A leucine on one of the target's helices lay at the heart of this site, surrounded by aromatic and aliphatic side chains from the antibody's heavy chain. To one side, a helix ended and exposed its backbone to hydrogen bonding. To the other, a neighboring aspartate and arginine faced the light chain. The target was an NTP pyrophosphohydrolase MazG-like domain-containing protein, and the binder was an antibody Fv.

Target sequence: MDRGPSRSLASLQNLFREVYISRDLSRGADRTLLWLASELGELADAYLKRDTRSMREEAADVFAWLCSFCNVVGIDLEEAVMQKYGNGCPRCSSSPCRCPMV

Starting design: VH: QVQLVQSGAEVKKPGSSVKVSCKASGYFFRGYLISWVRQAPGQGLEYLGYIYPRYSYTNYNDKFKGRVTITADKSTSTAYMELSSLRSEDTAVYYCARNNIYFDGLGLDVWGQGTMVTVSS VL: DVVMTQSPLSLPVTLGQPASISCRSSQSLVDGFGRNALYWFQQRPGQSPRRLIYKASNRDSGVPDRFSGSGSGTDFTLKISRVEAEDVGVYYCMQTFKEPLTFGQGTKLEIK

The two are predicted to dock like this:
Amino acid sequence: MDRGPSRSLASLQNLFREVYISRDLSRGADRTLLWLASELGELADAYLKRDTRSMREEAADVFAWLCSFCNVVGIDLEEAVMQKYGNGCPRCSSSPCRCPMV
Amino acid sequence: QVQLVQSGAEVKKPGSSVKVSCKASGYFFRGYLISWVRQAPGQGLEYLGYIYPRYSYTNYNDKFKGRVTITADKSTSTAYMELSSLRSEDTAVYYCARNNIYFDGLGLDVWGQGTMVTVSS
Amino acid sequence: DVVMTQSPLSLPVTLGQPASISCRSSQSLVDGFGRNALYWFQQRPGQSPRRLIYKASNRDSGVPDRFSGSGSGTDFTLKISRVEAEDVGVYYCMQTFKEPLTFGQGTKLEIK
């Protein structure tokens, strides 16, 4: 299968938009966000059960729901990430981050 | 103020096409869907489809698929609905309406004034 | 397609009296979070439709509080507690749960 020139964040987000945009628009932004939160709960459950295969699947599903939400509300996720983090830590501007440990 | 202002009334012959415009103002045009709904004289409301201008993504009621085309021009904040192969039963007032996808889903919160299209044989 | 059935189709009412309009869907409109994809519109004579109620029970801004929506699943009601002369028009329900969007047939409210 030809994956094209890259598997950038933007290209993955576009892939989910092509597959799911109709369903996501019908569901709406609020319900899509709630399903993202529910899916994060599934990932946490898989972690607590030490189920490594389910953790991989649930992590992929969490990412897909995040992309679906962003597609509905018009967030370009790669652009948002680069705008905030593109020059290192948004708090201290360093890479690696120099903020105190929490 | 959110407003949708539509083009004027049209009289068409059977078999021709009509293109109705819907100019939006008072909000971020690209971020909201525009739907099209029609109402034949003395009749109820019938959904045609929508466009999400951000992606130029369209969804059509299958009843009209193949005859309806919905487009948007982001530079003028204007949506268009074109209906082809017109028949006398296509005589109706055509409305555009906005969907506030963020909070209301597909709920058609603001409507245009309507455009009368008359198809006379 | 989801079929939306309104009753009555014609509703003569005396000024100041309550009015009630029923809307029934051919399938449930409730999602897994308890919200209903059901909307009410008013169309006054010679005007475009105006949304009154979104998601079954939420009144739009600027809609008088004499209008209320209720119901869940397949059965929904629009109520007007005290009908005024300006309430004359046709009332439509609409579902957005499943594409295509579909409307009820309309209920024509008239003053006796």
């Amino acid at each position: 299968m030809d994956r094209g020139p890259s598997r950038s964040l933007a290209s993955l987000q576009n892939l989910f938009r092509e597959v799911y945009i109709s369903r996501d628009l019908s569901r709406g932004a609020d319900r899509t966000l709630l399903w993202l939160a529910s899916e994060l709960g599934e990932l946490a459950d898989a972690y607590l059960k030490r189920d490594t295969r389910s953790m991989r699947e649930e992590a992929a599903d969490v990412f897909a729901w995040l992309c679906s939400f962003c597609n509905v509300v018009g967030i370009d996720l790669e652009e948002a990430v680069m705008q905030k983090y593109g020059n290192g830590c948004p708090r201290c501007s360093s890479s690696p981050c120099r903020c105190p440990m929490v | 103020q959110v407003q949708l202002v539509q083009s004027g009334a049209e009289v068409k012959k059977p078999g021709s096409s009509v293109k109705v415009s819907c100019k939006a103002s008072g909000y971020f045009f690209r971020g909201y869907l525009i739907s099209w709904v029609r109402q034949a004289p003395g009749q109820g409301l019938e959904y045609l489809g929508y466009i999400y201008p951000r992606y130029s993504y369209t969804n059509y009621n299958d009843k009209f698929k193949g005859r309806v085309t919905i487009t948007a021009d982001k530079s003028t904040s204007t949506a268009y609905m074109e209906l082809s192969s017109l028949r006398s039963e296509d005589t109706a007032v055509y409305y555009c309406a906005r969907n506030n996808i963020y909070f209301d889903g597909l709920g058609l919160d603001v409507w245009g004034q309507g455009t009368m299209v008359t198809v006379s044989s | 397609d989801v079929v939306m059935t309104q009753s009555p189709l014609s509703l003569p009412v005396t000024l100041g009296q309550p009015a009630s309009i029923s809307c029934r869907s051919s399938q449930s409109l409730v999602d897994g979070f308890g919200r209903n994809a059901l909307y009410w519109f008013q169309q006054r004579p010679g005007q475009s439709p105006r949304r009154l109620i979104y998601k079954a029970s939420n009144r739009d801004s600027g809609v008088p509080d004499r209008f209320s929506g209720s119901g869940s699943g397949t059965d929904f009601t629009l109520k007007i507690s005290r009908v005024e002369a300006e309430d004359v028009g046709v009332y439509y329900c609409m579902q957005t749960f499943k594409e295509p969007l579909t409307f009820g047939q309309g209920t024509k409210l008239e003053i006796k």

All structures and changes in binding described here were predicted, and none was measured. Binder residues are marked heavy or light, and unmarked residues, such as that leucine, L25, belong to the target. Numbering is sequential along each chain. Each round made one or more replacements in the incumbent, the best design up to that point.

## Round 1: heavy Y55S

Heavy Y55S removed a CDR-H2 tyrosine that lay against R17 and N71 and hydrogen-bonded to the N71 backbone. The calculation strongly disfavored it, and the starting design remained the incumbent. The variant could not be placed reliably on the target. Serine kept a hydroxyl, but probably lacked both the reach and the broad surface of tyrosine.

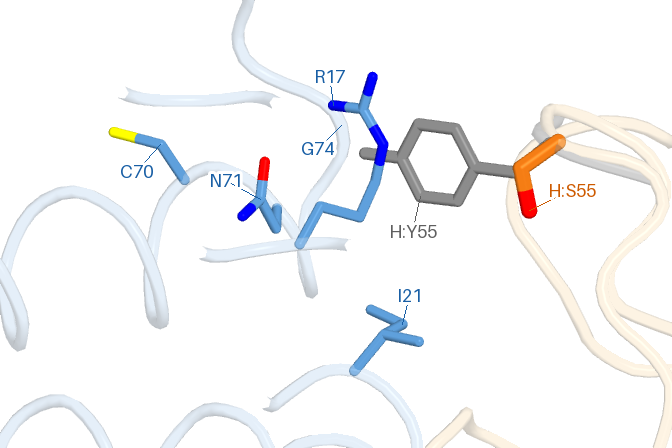
Heavy Y55S laid onto the earlier design's pose, with the old side chain in gray, the new one in orange, and target R17, I21, C70, N71 and G74 in blue. Each close-up shows one of several predicted models, with close polar atoms joined by dashes; some don't hold up in repeat predictions, and the text doesn't count them.

## Round 2: heavy Y57P + light T96S

Heavy Y57P + light T96S changed a CDR-H2 tyrosine resting on I21 and L25 and a CDR-L3 threonine that grazed S26. The result was a far poorer predicted binder and was dropped. No dependable pose emerged. Proline removed the aromatic ring and may have distorted the loop, making it the likelier cause, although neither replacement was tested alone.

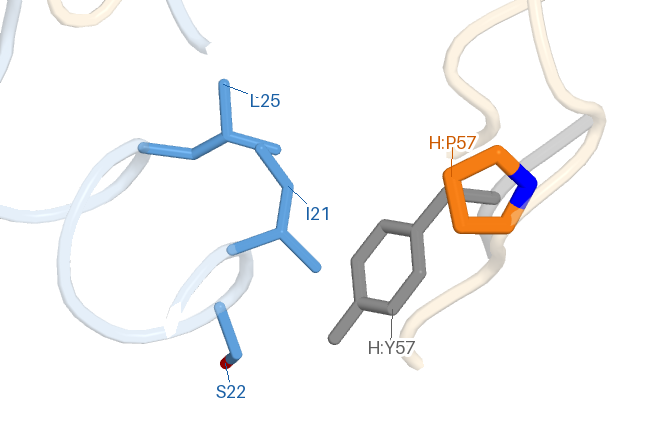
Heavy Y57P laid onto the earlier design's pose, beside target I21, S22 and L25.

## Round 3: light R35Y

Light R35Y replaced a CDR-L1 arginine that formed a salt bridge with D30 while pressing against the similarly charged R31. The calculation favored the variant, which became the incumbent.

The tyrosine kept the contact with R31 and gave up the salt bridge. Relief of charge repulsion plausibly outweighed that loss, since a neutral side chain can lie comfortably along an arginine. Elsewhere, light F33 traded R31 for S38, heavy Y102 reached A29, and the hydrogen bond from heavy R54 moved from the backbone of G74 to that of V73.

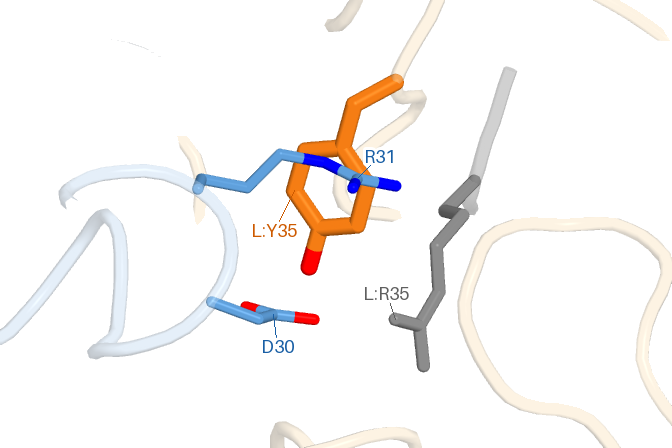
Light R35Y with target D30 and R31.

## Round 4: heavy N59I + heavy Y102A

Heavy N59I + heavy Y102A altered a CDR-H2 asparagine in marginal contact with S22 and a CDR-H3 tyrosine covering A29 and V73. The pair was disfavored by the calculation and was not kept.

Isoleucine still only brushed S22, and alanine held V73 but lost A29. Heavy L33 left L25, heavy I101 lost a backbone hydrogen bond with A29, and the heavy R54 bond returned to G74. Removing the ring may have loosened CDR-H3, but the two effects could not be separated.

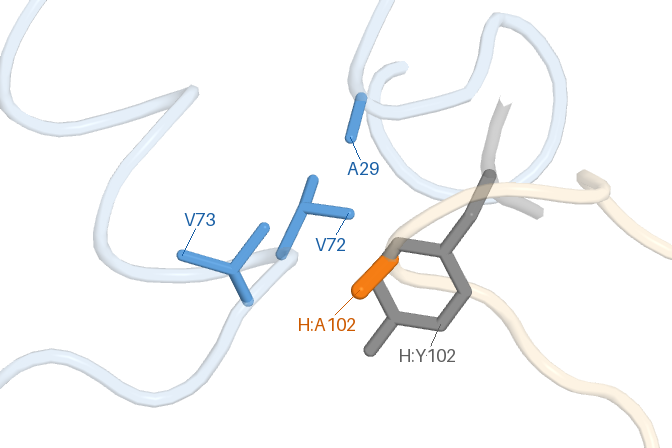
Heavy Y102A with target A29, V72 and V73.

## Round 5: heavy L106S

Heavy L106S put a small polar residue in place of a CDR-H3 leucine that only skimmed S26, R27 and G28. This made a poorer predicted binder, so the incumbent stood. Serine found no lasting contact, and heavy Y57 came away from L25. The leucine may have supported the surrounding packing more than its own contacts suggested.

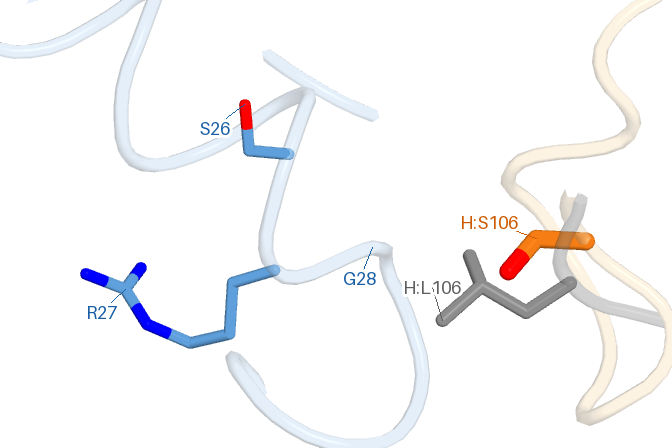
Heavy L106S near target S26, R27 and G28.

## Round 6: heavy R54S

Heavy R54S shortened the CDR-H2 arginine that lay over G74 and hydrogen-bonded to the V73 backbone. It was heavily disfavored by the calculation and went no further. The modelled complex was too uncertain to assign contacts. Arginine suits the free carbonyls at the end of a helix, and serine presumably supplied neither the length nor the charge for that role.

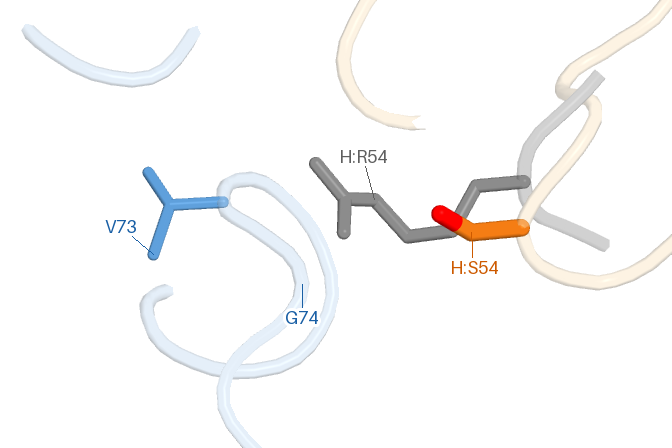
Heavy R54S beside target V73 and G74.

## Round 7: heavy Y102G

Heavy Y102G removed the whole side chain that covered A29 and V73. The variant was a poorer predicted binder and was set aside. Glycine made only glancing contact with A29 and D30, and heavy R54 lost its bond to V73, although heavy I101 gained V72. Lost packing and a more flexible loop were both plausible costs.

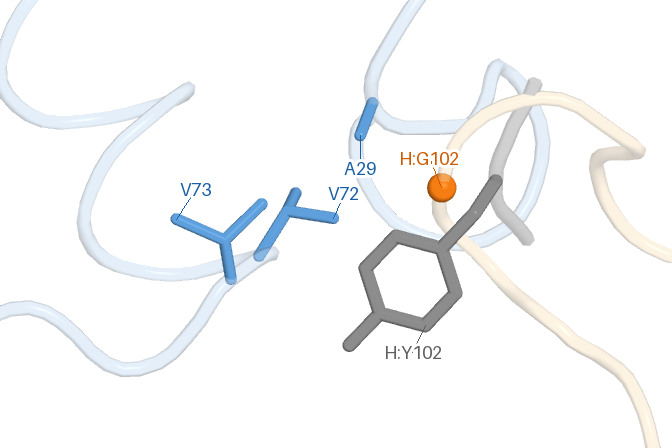
Heavy Y102G with target A29, V72 and V73.

## Round 8: heavy Y52V

Heavy Y52V replaced a CDR-H2 tyrosine that leaned on L25 and hydrogen-bonded to the V72 backbone. The calculation disfavored it by a wide margin, leaving the incumbent in place. No trustworthy binding arrangement was found. Valine was hydrophobic, but probably too short to fill the space between L25 and the helix end.

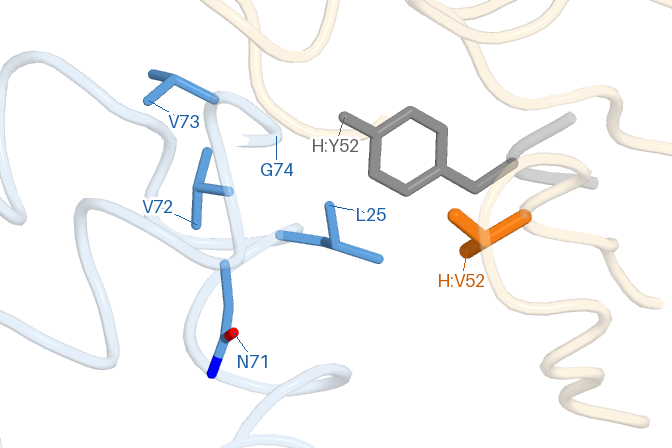
Heavy Y52V with target L25, N71, V72, V73 and G74.

## Round 9: heavy F103T + light Y35F

Heavy F103T + light Y35F changed a CDR-H3 phenylalanine that scarcely reached D30 and took the hydroxyl off the tyrosine lying against R31. Together they gave a better predicted binder, and both passed into the new incumbent.

Each position kept much the same contact. Heavy L106 settled onto S26 and light K55 onto R31, while heavy Y102 lost A29. A closer fit among those neighbors may have helped, but neither replacement could be credited individually.

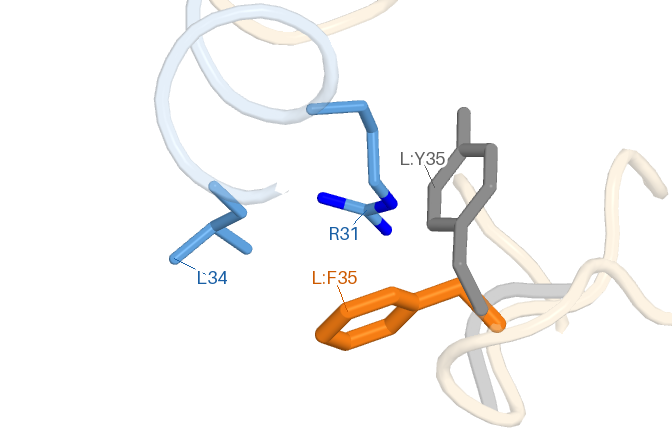
Light Y35F beside target R31 and L34.

## Round 10: light F35I

Light F35I exchanged the ring against R31 for a branched aliphatic side chain. Predicted binding was essentially unchanged, and the incumbent kept its phenylalanine. Isoleucine also lay against R31, which suggested that an uncharged packing surface mattered more here than aromaticity.

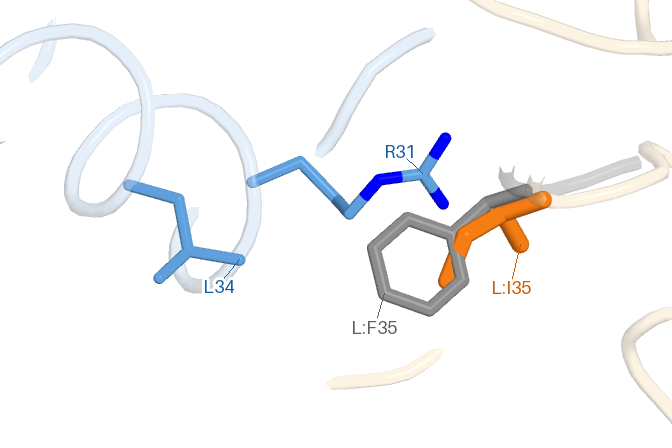
Light F35I beside target R31 and L34.

## Round 11: heavy Y55E + light F35E

Heavy Y55E + light F35E put glutamates in place of the tyrosine contacting R17 and N71 and the phenylalanine contacting R31. A much poorer predicted binder resulted, and neither replacement was retained. Its pose could not be established. Although both positions faced arginines, any charge attraction apparently failed to repay the lost packing. The outcome echoed round 1, though the share due to each glutamate was unknown.

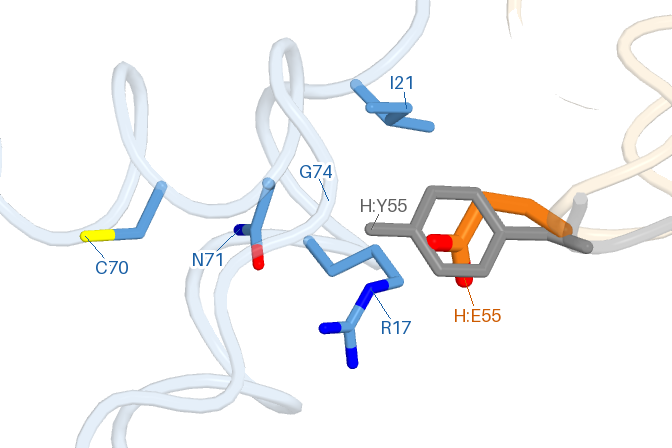
Heavy Y55E with target R17, I21, C70, N71 and G74.

## Round 12: heavy G105Y

Heavy G105Y added a large ring where a CDR-H3 glycine passed lightly over the stretch from L25 to G28. The calculation disfavored it, and glycine stayed. The tyrosine reached R31, while light K55 lost its contact with that residue. The new ring may have crowded its neighbors, or the loop may have needed a backbone shape that glycine adopts more easily.

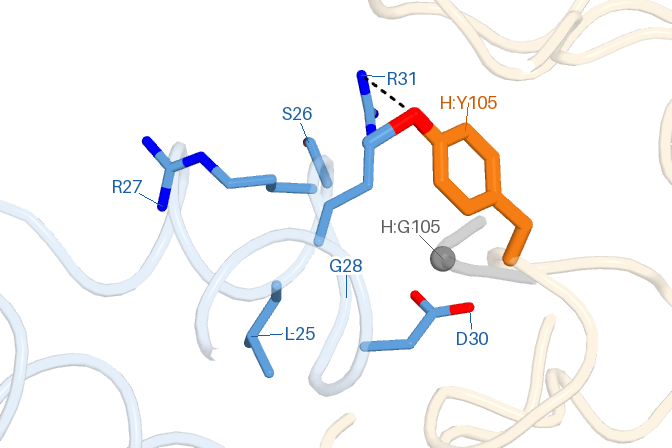
Heavy G105Y with target L25, S26, R27, G28, D30 and R31.

## Round 13: heavy Y102L

Heavy Y102L substituted an aliphatic side chain for the tyrosine resting on V73. As a poorer predicted binder, the variant did not displace the incumbent. Leucine made only faint contact with A29, D30 and V73. Hydrophobicity alone seemed insufficient, and the longer, flatter ring probably met V73 better.

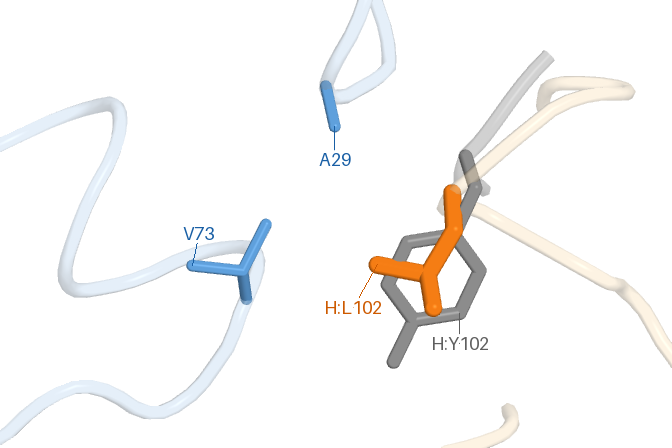
Heavy Y102L near target A29 and V73.

## Round 14: heavy L33V

Heavy L33V trimmed a CDR-H1 leucine that sat against L25. This replacement was favored by the calculation and was carried forward in the new incumbent.

Valine still touched L25, heavy L106 now joined it there, and heavy Y102 formed a backbone-to-backbone hydrogen bond with D30. Heavy Y57 left L25, and the salt bridges from light D31 to R31 and light K55 to D30 disappeared. The smaller residue may have let CDR-H3 seat more closely, outweighing those losses.

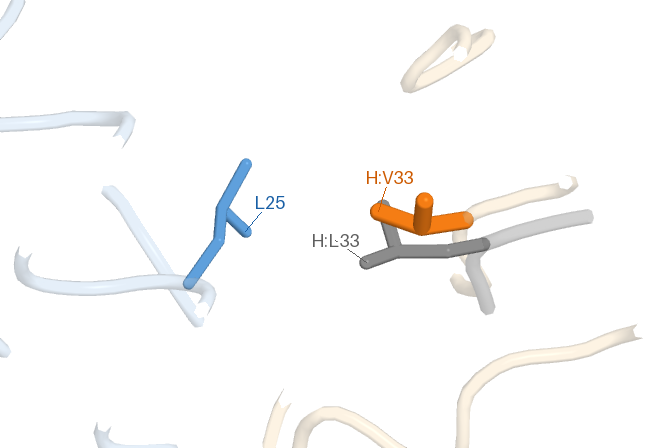
Heavy L33V beside target L25.

## Round 15: heavy Y57D + heavy Y102W

Heavy Y57D + heavy Y102W replaced two tyrosines, the first lying on I21 and S22, the second on V73 with its backbone bonded to D30. The combination was disfavored by the calculation and discarded.

Aspartate formed a salt bridge with R17 in place of the earlier packing, while tryptophan preserved its position's contacts. Light K55 regained its bridge to D30, and heavy I101 lost V72. Uncovering I21 was a plausible cost, but so was the bulk of tryptophan.

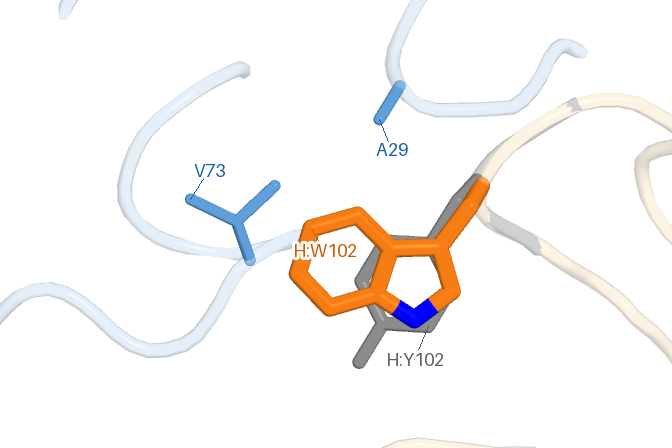
Heavy Y102W near target A29 and V73.

## Round 16: heavy I101F

Heavy I101F enlarged a CDR-H3 isoleucine that touched L25 and V72 and shared a backbone hydrogen bond with A29. The variant was a poorer predicted binder, so isoleucine remained. Phenylalanine kept all those contacts and light K55 recovered its salt bridge with D30, but heavy R54 lost its bond to V73. The extra volume may have disturbed the fit at the helix end.

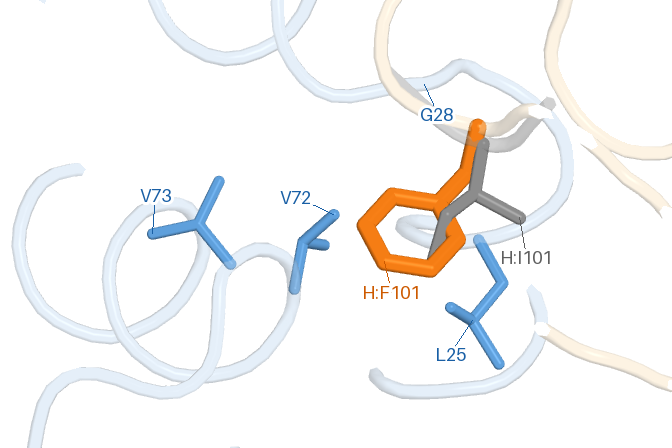
Heavy I101F with target L25, G28, V72 and V73.

## Round 17: heavy G105Y

Heavy G105Y recurred, now alongside heavy V33, with the glycine still just brushing L25 through G28. Again the calculation disfavored it, and the incumbent held. Tyrosine reached R31 as before, but heavy I101 lost L25 and V72, and heavy Y102 lost its backbone bond with D30. Bulk here appeared to gain one contact at the expense of its neighbors in both backgrounds.

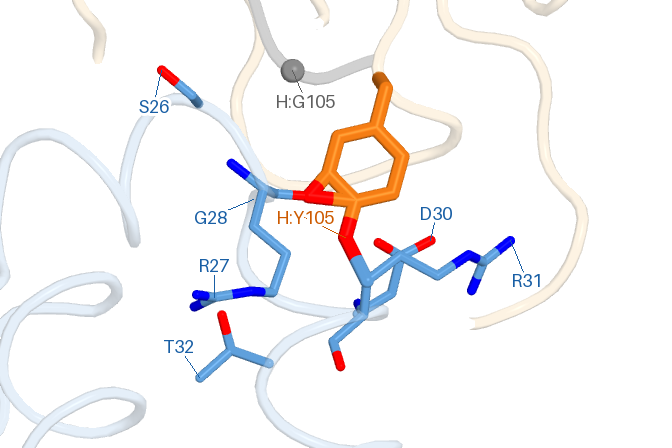
Heavy G105Y with the old binder laid onto the new pose, near target S26, R27, G28, D30, R31 and T32.

## Round 18: heavy Y52F + heavy I101V

Heavy Y52F + heavy I101V pared down two residues touching L25. The tyrosine also hydrogen-bonded to the V72 backbone, while the isoleucine touched V72 and bonded through its backbone to A29. The calculation was about neutral on the pair, and the incumbent was retained.

Phenylalanine stayed on L25 without the hydrogen bond, valine kept the isoleucine's contacts, and light K55 gained a bond to the R27 backbone. Taken with round 8, this suggested that the ring of heavy Y52 mattered more than its hydroxyl, though compensation by the valine remained possible.

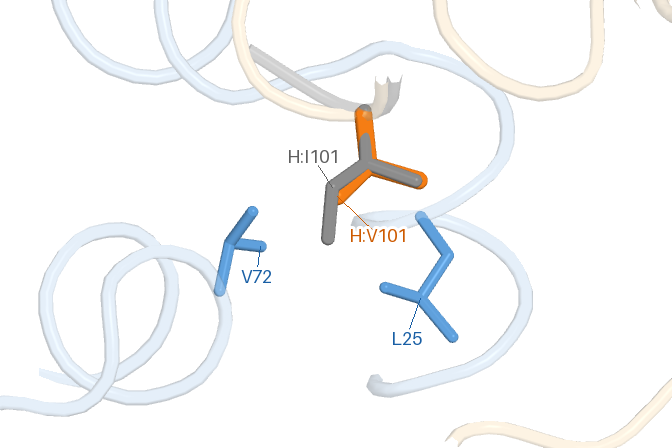
Heavy I101V beside target L25 and V72.

## The resulting design and the target's preferences

The best design was the one from round 14, which differed from the start by heavy L33V + heavy F103T + light R35F. It was a far better predicted binder than the starting design, and its interface was modelled with moderate confidence.

Final design: VH: QVQLVQSGAEVKKPGSSVKVSCKASGYFFRGYVISWVRQAPGQGLEYLGYIYPRYSYTNYNDKFKGRVTITADKSTSTAYMELSSLRSEDTAVYYCARNNIYTDGLGLDVWGQGTMVTVSS VL: DVVMTQSPLSLPVTLGQPASISCRSSQSLVDGFGFNALYWFQQRPGQSPRRLIYKASNRDSGVPDRFSGSGSGTDFTLKISRVEAEDVGVYYCMQTFKEPLTFGQGTKLEIK

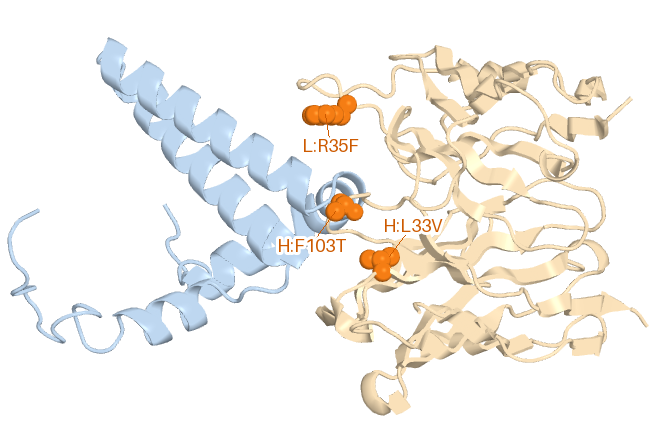
The whole final complex, with the target in pale blue, the binder in pale orange, and side chains that differ from the start as orange spheres.

Around L25, the predictions favored a closely fitted hydrophobic pocket, formed by heavy V33, heavy Y50, heavy Y52, heavy I101 and heavy L106. Valine was preferred to leucine at heavy 33, isoleucine to phenylalanine at heavy 101, and leucine to serine at heavy 106.

Every large predicted loss involved CDR-H2. The calculation favored an aromatic ring at heavy 52, arginine at heavy 54 and tyrosine at heavy 55, which together engaged the stretch from N71 to G74. Tyrosine at heavy 57, over I21 and S22, also seemed worth keeping, though it was changed only in pairs. In CDR-H3, tyrosine was preferred at heavy 102, against V73.

On the light chain, the predictions favored an uncharged, hydrophobic residue at light 35 against R31, with phenylalanine and isoleucine about equal. Light F33 covered L34, W35 and S38 but was never varied.

The changes to avoid, by these predictions, were shrinking the large CDR-H2 side chains, removing the ring at heavy 102, and adding bulk at heavy 101 or heavy 105. Neither variant that traded rings for acids near the target's arginines was favored. Overall, predicted binding appeared to depend more on snug packing and hydrogen bonds to the target's backbone than on salt bridges.